User: The target is a site-specific integrase from Halorubraceae, possibly just one domain of it.

Target sequence: MELEPIDPETALELYIAEKEMELSKSTLRSHRSRLGHFIRWCDERDITNLNELTGRKLQEFRLWRRNDGDLCKVSVKTQIDTLRVFIRWLGPSTL

Starting minibinder: SKLIEEAIEALNDDYAEYYELAKEEMNDEKQIKILTEFYKKLSSLIESGNFSEDAFLKVFEEVSEETSDKEFRAFLKDMLNEFLDFLKDILQ

A model of the two together, with the target as the first chain:
């Protein structure tokens, strides 16, 4: 797995800056909120570089996020879909 | 004001997204009506210059009493929480 070594907060700000020219204000606002919860989870799990992510850790995030926010099923799906877009942007095709 | 306009724009965008999600995933006329009522009450608070989280939570509690569906209550709360995340960003 060959994600670049980048800290989660820096990666998010680069993602937002790059997508600002492609996505509507509404979509960026939603992505920032949803990805912010992922960044918070990374901090709680001491994930300091995104090259530490695995499919197993992403499943752990899914379970954590559902309980953390007491989210409805539709919202959990939306959170994960947004995270997949972000991870795809980082580069790996297998996560 | 500029802040009120920005907050209303954000709320309108959240409502549009959640309306489509509710229509696609729930397709329940009563629930969509409650969602729209929730949006209108939040919008009215913002238009009057009220950005109080306590006021928004009271509106959430009021509309939540119109349904016993826990998943739908969580859905309404999720929309509010995304909106509150944005408000924290623009109020600092």
């Amino acid at each position: 797995m060959e994600l670049e070594p980048i800290d989660p907060e820096t990666a998010l700000e680069l993602y937002i800056a790059e997508k600002e020219m492609e996505l509507s204000k509404s979509t960026l606002r939603s992505h920032r909120s949803r990805l912010g919860h992922f960044i918070r989870w990374c901090d709680e799990r001491d994930i300091t570089n995104l090259n530490e992510l695995t499919g197993r850790k992403l499943q752990e995030f899914r379970l954590w996020r559902r309980n953390d926010g007491d989210l409805c099923k539709v919202s959990v799906k939306t959170q994960i879909d947004t995270l997949r877009v972000f991870i795809r942007w980082l580069g790996p095709s297998t996560l | 004001s500029k802040l009120i306009e920005e907050a209303i724009e954000a709320l309108n965008d959240d409502y549009a997204e959640y309306y489509e999600l509710a229509k696609e995933e729930m397709n329940d006329e009563k629930q969509i009506k409650i969602l729209t009522e929730f949006y209108k009450k939040l919008s009215s608070l913002i238009e009057s210059g009220n950005f109080s989280e306590d006021a928004f939570l009271k509106v959430f509690e009021e509309v939540s009493e119109e349904t016993s569906d826990k998943e739908f209550r969580a859905f309404l709360k999720d929309m509010l929480n995304e909106f509150l995340d944005f408000l924290k960003d623009i109020l600092q």

Advisor: All structures here are predicted, and each effect comes from comparing computed interfaces, not from measurement.

User: What does E17->D do to the binder?

Advisor: It ranks worse than the starting design. Binder E17, in helix 1, forms a salt bridge with target R34. Aspartate keeps the charge with less reach, but the variant has no reliable pose, so the cause is uncertain.

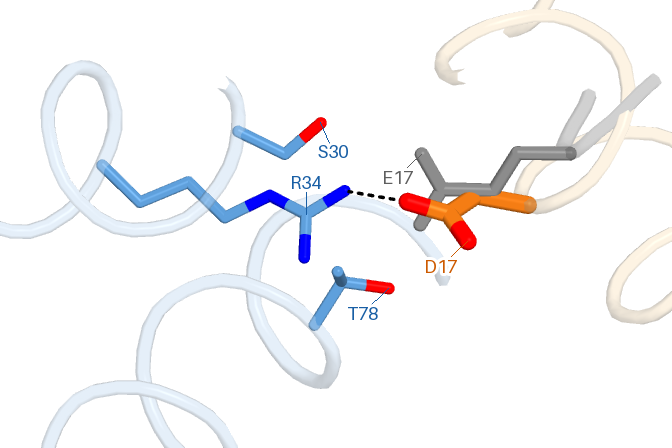
Binder E17->D near target S30, R34 and T78, with the old side chain gray, the new one orange and target residues blue. These views use one predicted model apiece and draw its polar contacts as dashes; the description keeps to bonds found in a majority of the models.

User: And A74->I with E82->Y?

Advisor: Predicted affinity falls sharply. In helix 4, binder A74 rests against target C72, and binder E82 pairs with target R34. Tyrosine gives up that charge pairing, but with two mutations and no dependable pose, neither can be singled out.

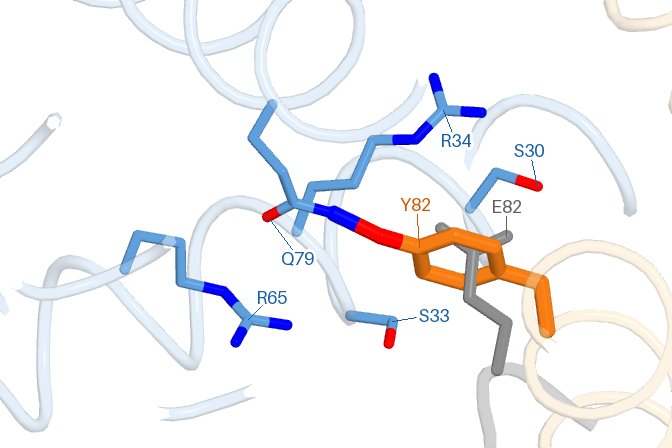
Binder E82->Y with target S30, S33, R34, R65 and Q79.

User: What about L21->A?

Advisor: Computed binding goes down, and the binder's placement becomes uncertain. Its L21, in helix 1, lies against target V74, a hydrophobic contact that alanine is probably too small to maintain.

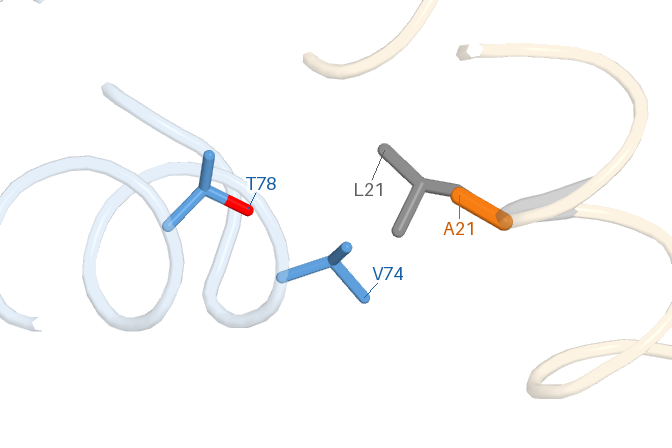
Binder L21->A, laid onto the earlier pose, beside target V74 and T78.

User: How do D13->S and K77->Q fare together?

Advisor: The pair scores below the running best. Binder D13, in helix 1, touches target S26 and forms a salt bridge with target R29, while binder K77, in helix 4, hydrogen-bonds to the backbone of target G69. Both charges go, and no trustworthy pose shows which matters.

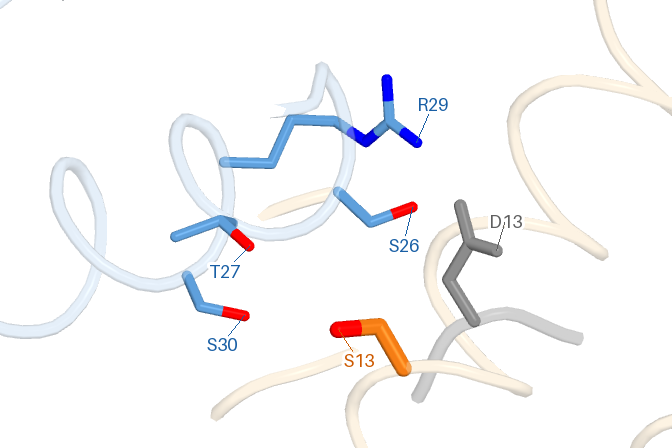
Binder D13->S with target S26, T27, R29 and S30.

User: What happens with F75->D and E82->D?

Advisor: The modelled interaction gets much weaker, with no convincing pose. Binder F75, in helix 4, loses the ring that sits against target C72, and binder E82 is shortened where it pairs with target R34. Either could be responsible.

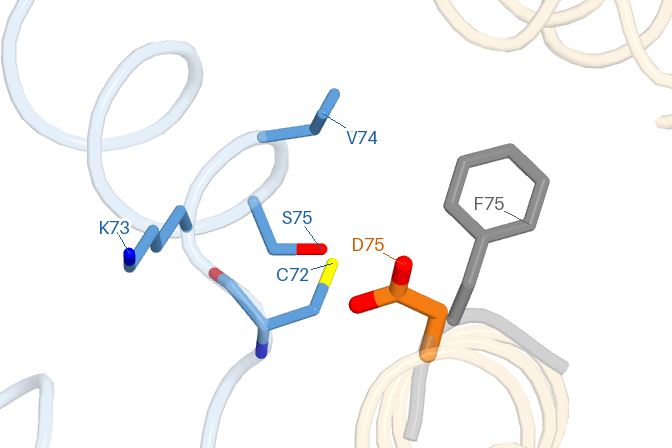
Binder F75->D, laid onto the earlier pose, near target C72, K73, V74 and S75.

User: And F86->L?

Advisor: Predicted affinity rises greatly, making this the running best. Both side chains at this helix 4 position lie against target R29. Binder E6 gains a salt bridge to target K25, and binder E17 and D89 gain packing with target T78 and R29, respectively. Binder D13, A74 and D85 lose contacts with target S26, C72 and S33. The smaller leucine may let the helices settle more favorably.

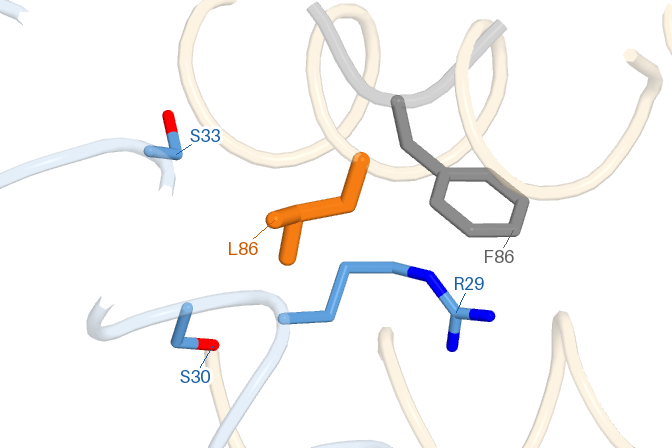
Binder F86->L beside target R29, S30 and S33.

User: What does Y18->R do?

Advisor: It ranks far worse, and no reliable pose emerges. Binder Y18, in helix 1, leans on target T78. A flexible, positive side chain is probably a poor substitute for the ring on this arginine- and lysine-rich surface.

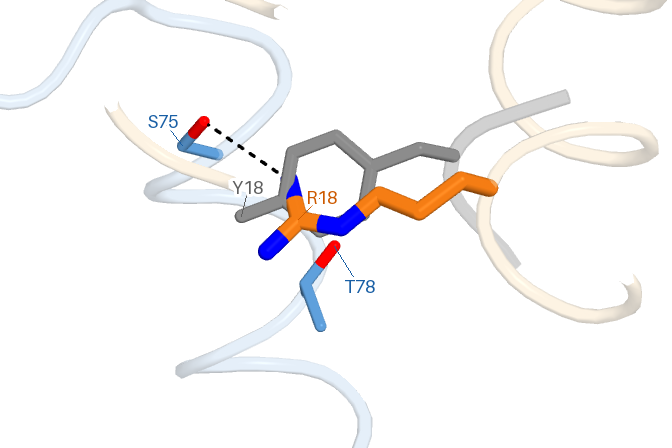
Binder Y18->R near target S75 and T78.

User: What about L21->A in this background?

Advisor: Computed binding goes down steeply. In the running best, binder L21 touches target V74, K77 and T78. Alanine again leaves the pose uncertain, suggesting that leucine's bulk helps anchor helix 1.

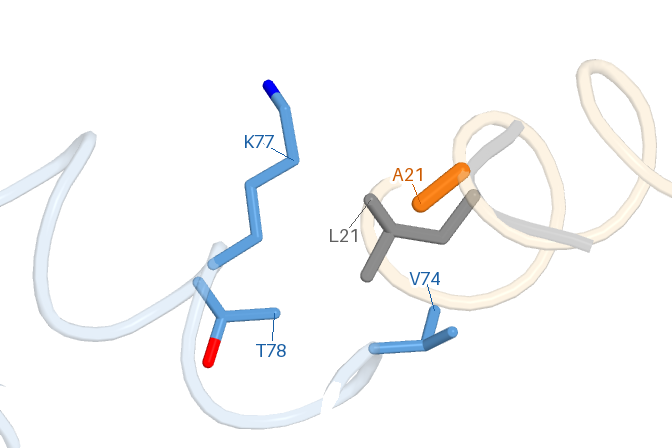
Binder L21->A, laid onto the earlier pose, with target V74, K77 and T78.

User: How does A74->H fare?

Advisor: It scores far above the running best and replaces it. Binder A74 only grazes target C72, whereas histidine lies against target D70 and C72 and hydrogen-bonds to the D70 backbone. A larger, polar ring seems to suit this target loop. Salt bridges also appear from binder E25 to target K77 and from binder K77 to target D70.

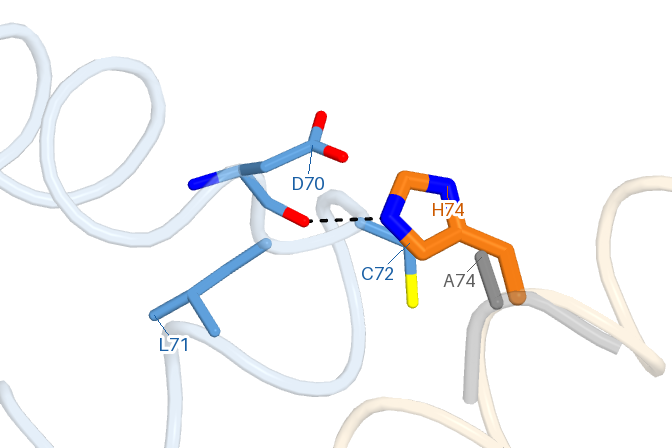
Binder A74->H beside target D70, L71 and C72.

User: And E17->D together with M26->F?

Advisor: The modelled interaction gets stronger, and both mutations join the running best. Binder D17 keeps the salt bridge to target R34 but no longer touches target T78. Binder F26, also in helix 1, meets target V74 as methionine did.

Binder D13 trades its hydrogen bond to target S26 for one to T27 and packs against both. Binder K77 loses its salt bridge to target D70, and binder D89 its packing with target R29. E17->D alone ranked worse earlier, so phenylalanine may be the helpful change, but the background differs too.

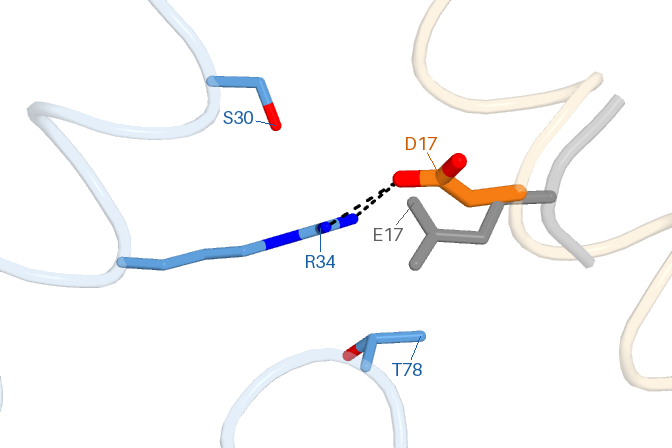
Binder E17->D with target S30, R34 and T78.

User: What about E25->D with D89->T?

Advisor: Predicted affinity falls a long way. In helix 1, binder D25 retains glutamate's contacts with target V74 and K77, including the salt bridge. In helix 4, binder T89 only brushes target R29, where aspartate formed a salt bridge. That lost pairing is a plausible cause, though it is not isolated, and binder D13 and Y18 also lose packing with target T27 and T78.

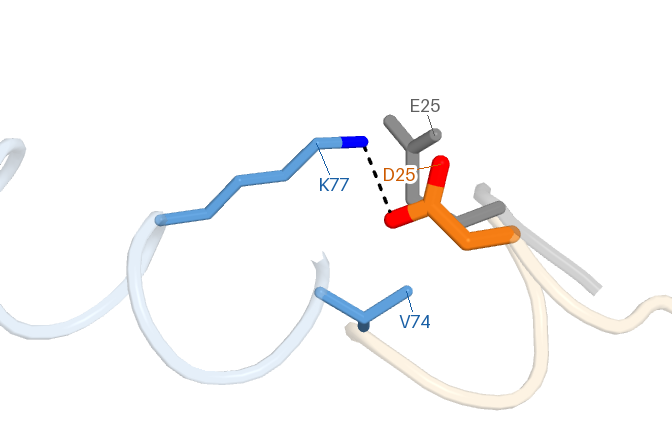
Binder E25->D beside target V74 and K77.

User: What do F75->Y and I90->D do?

Advisor: The design ranks much worse, and its pose shifts. Binder F75 sits against target C72, V74 and S75, and binder I90, in helix 4, against target R29. Neither replacement holds a consistent contact. Binder E6 and D13 also lose their links to target R29 and T27. Added polarity at either packing position might explain this.

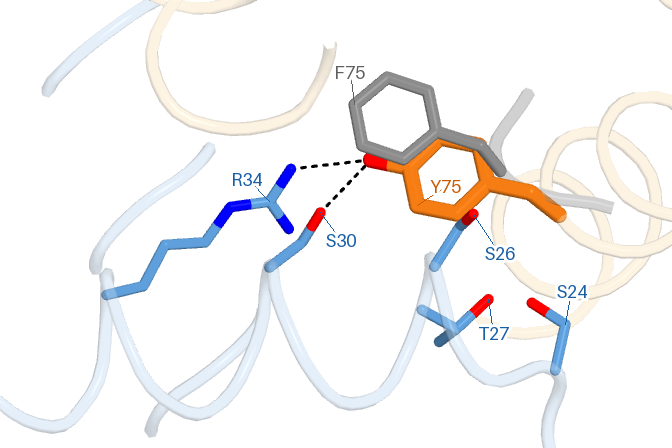
Binder F75->Y, with the old binder laid onto the new pose, and target S24, S26, T27, S30 and R34.

User: And D85->E?

Advisor: Computed binding is about the same, so the running best stays. Binder D85, in helix 4, hardly reaches target H37, while the longer glutamate hydrogen-bonds to target S33 and H37. These bonds may merely replace bonds to water.

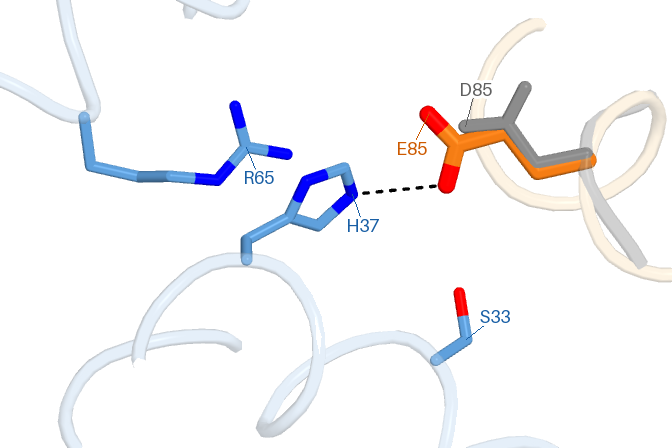
Binder D85->E with target S33, H37 and R65.

User: How about Y18->F with F75->L?

Advisor: It scores far below the running best, without a dependable pose. Binder Y18 loses its hydroxyl beside target T78, and binder F75 loses its ring against target C72, V74 and S75. Both mutations look conservative, and their effects cannot be separated.

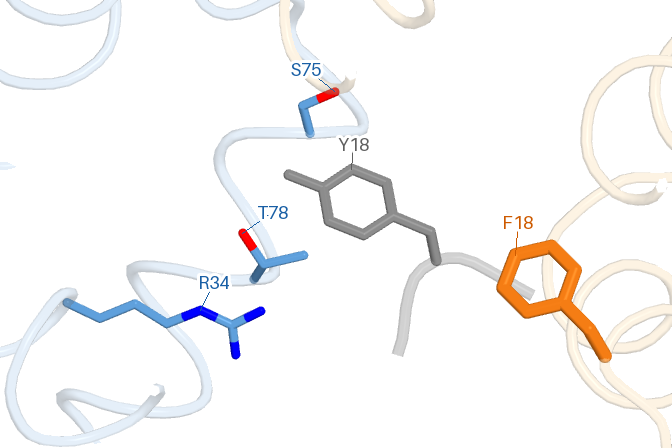
Binder Y18->F, laid onto the earlier pose, near target R34, S75 and T78.

User: What does E25->P do?

Advisor: The modelled interaction gets far weaker. Binder P25 still touches target V74 but loses the packing and salt bridge with target K77. Proline may also distort helix 1, where binder L21 leaves target V74 and picks up T78, and binder D13 loses packing with target T27 while gaining a hydrogen bond to S26.

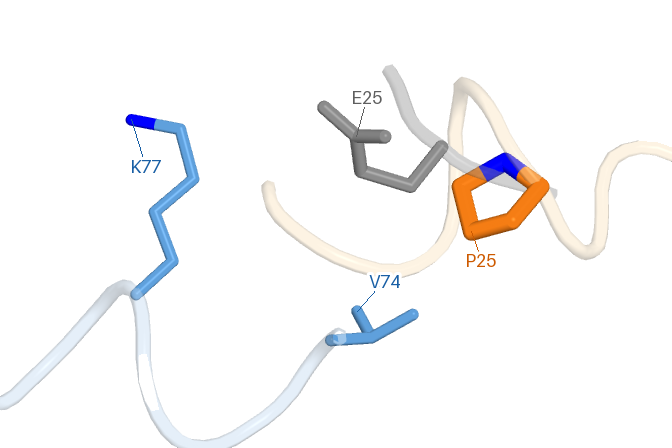
Binder E25->P beside target V74 and K77.

User: And S52->E?

Advisor: Predicted affinity is essentially unchanged, and the mutation is not kept. This position lies in a binder loop, where neither side chain makes lasting contact with the target.

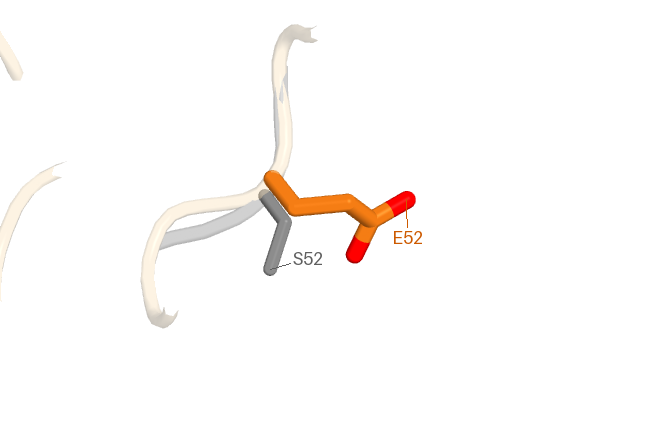
Binder S52->E, with no target residue close enough to draw.

User: What about E9->Q?

Advisor: It ranks about level with the running best, which stays. Either side chain at this helix 1 position just skims target S26, so the charge seems dispensable. Binder D13 gains a hydrogen bond to target S26 without evident benefit.

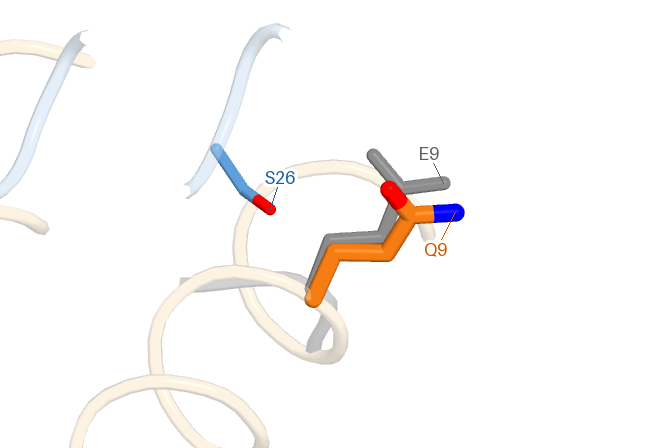
Binder E9->Q near target S26.

User: Which design is best overall?

Advisor: The one carrying E17->D, M26->F, A74->H and F86->L. It ranks far better than the start, and its interface is predicted with confidence.

Final sequence: SKLIEEAIEALNDDYADYYELAKEEFNDEKQIKILTEFYKKLSSLIESGNFSEDAFLKVFEEVSEETSDKEFRHFLKDMLNEFLDLLKDILQ

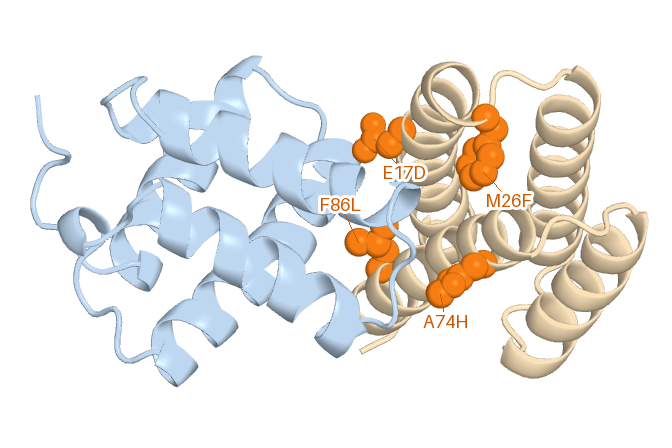
The final complex, with the target pale blue, the binder pale orange and side chains that differ from the start as orange spheres.

User: What does this target want from a binder?

Advisor: The predictions favor acidic side chains facing the target's positive ones: binder E6 at K25 and R29, D89 at R29, D14, D17 and E82 at R34, and E25 at K77. They also favor hydrophobic packing, with binder L21, F26 and F75 around target V74, binder Y18 on target T78, and binder L86 and I90 along target R29. Polar residues supply the hydrogen bonds, binder H74 and D78 to the backbone of target D70 and C72, and binder D13 to target T27.

The clearest single gains are leucine at binder position 86 and histidine at 74. The predictions argue against alanine at 21, arginine at 18 and proline at 25. Changes to binder D13, F75, K77, E82, D89 and I90 rank worse only in pairs, so their individual importance is less certain. The mutations at binder positions 9, 52 and 85 make little computed difference, even where new hydrogen bonds form.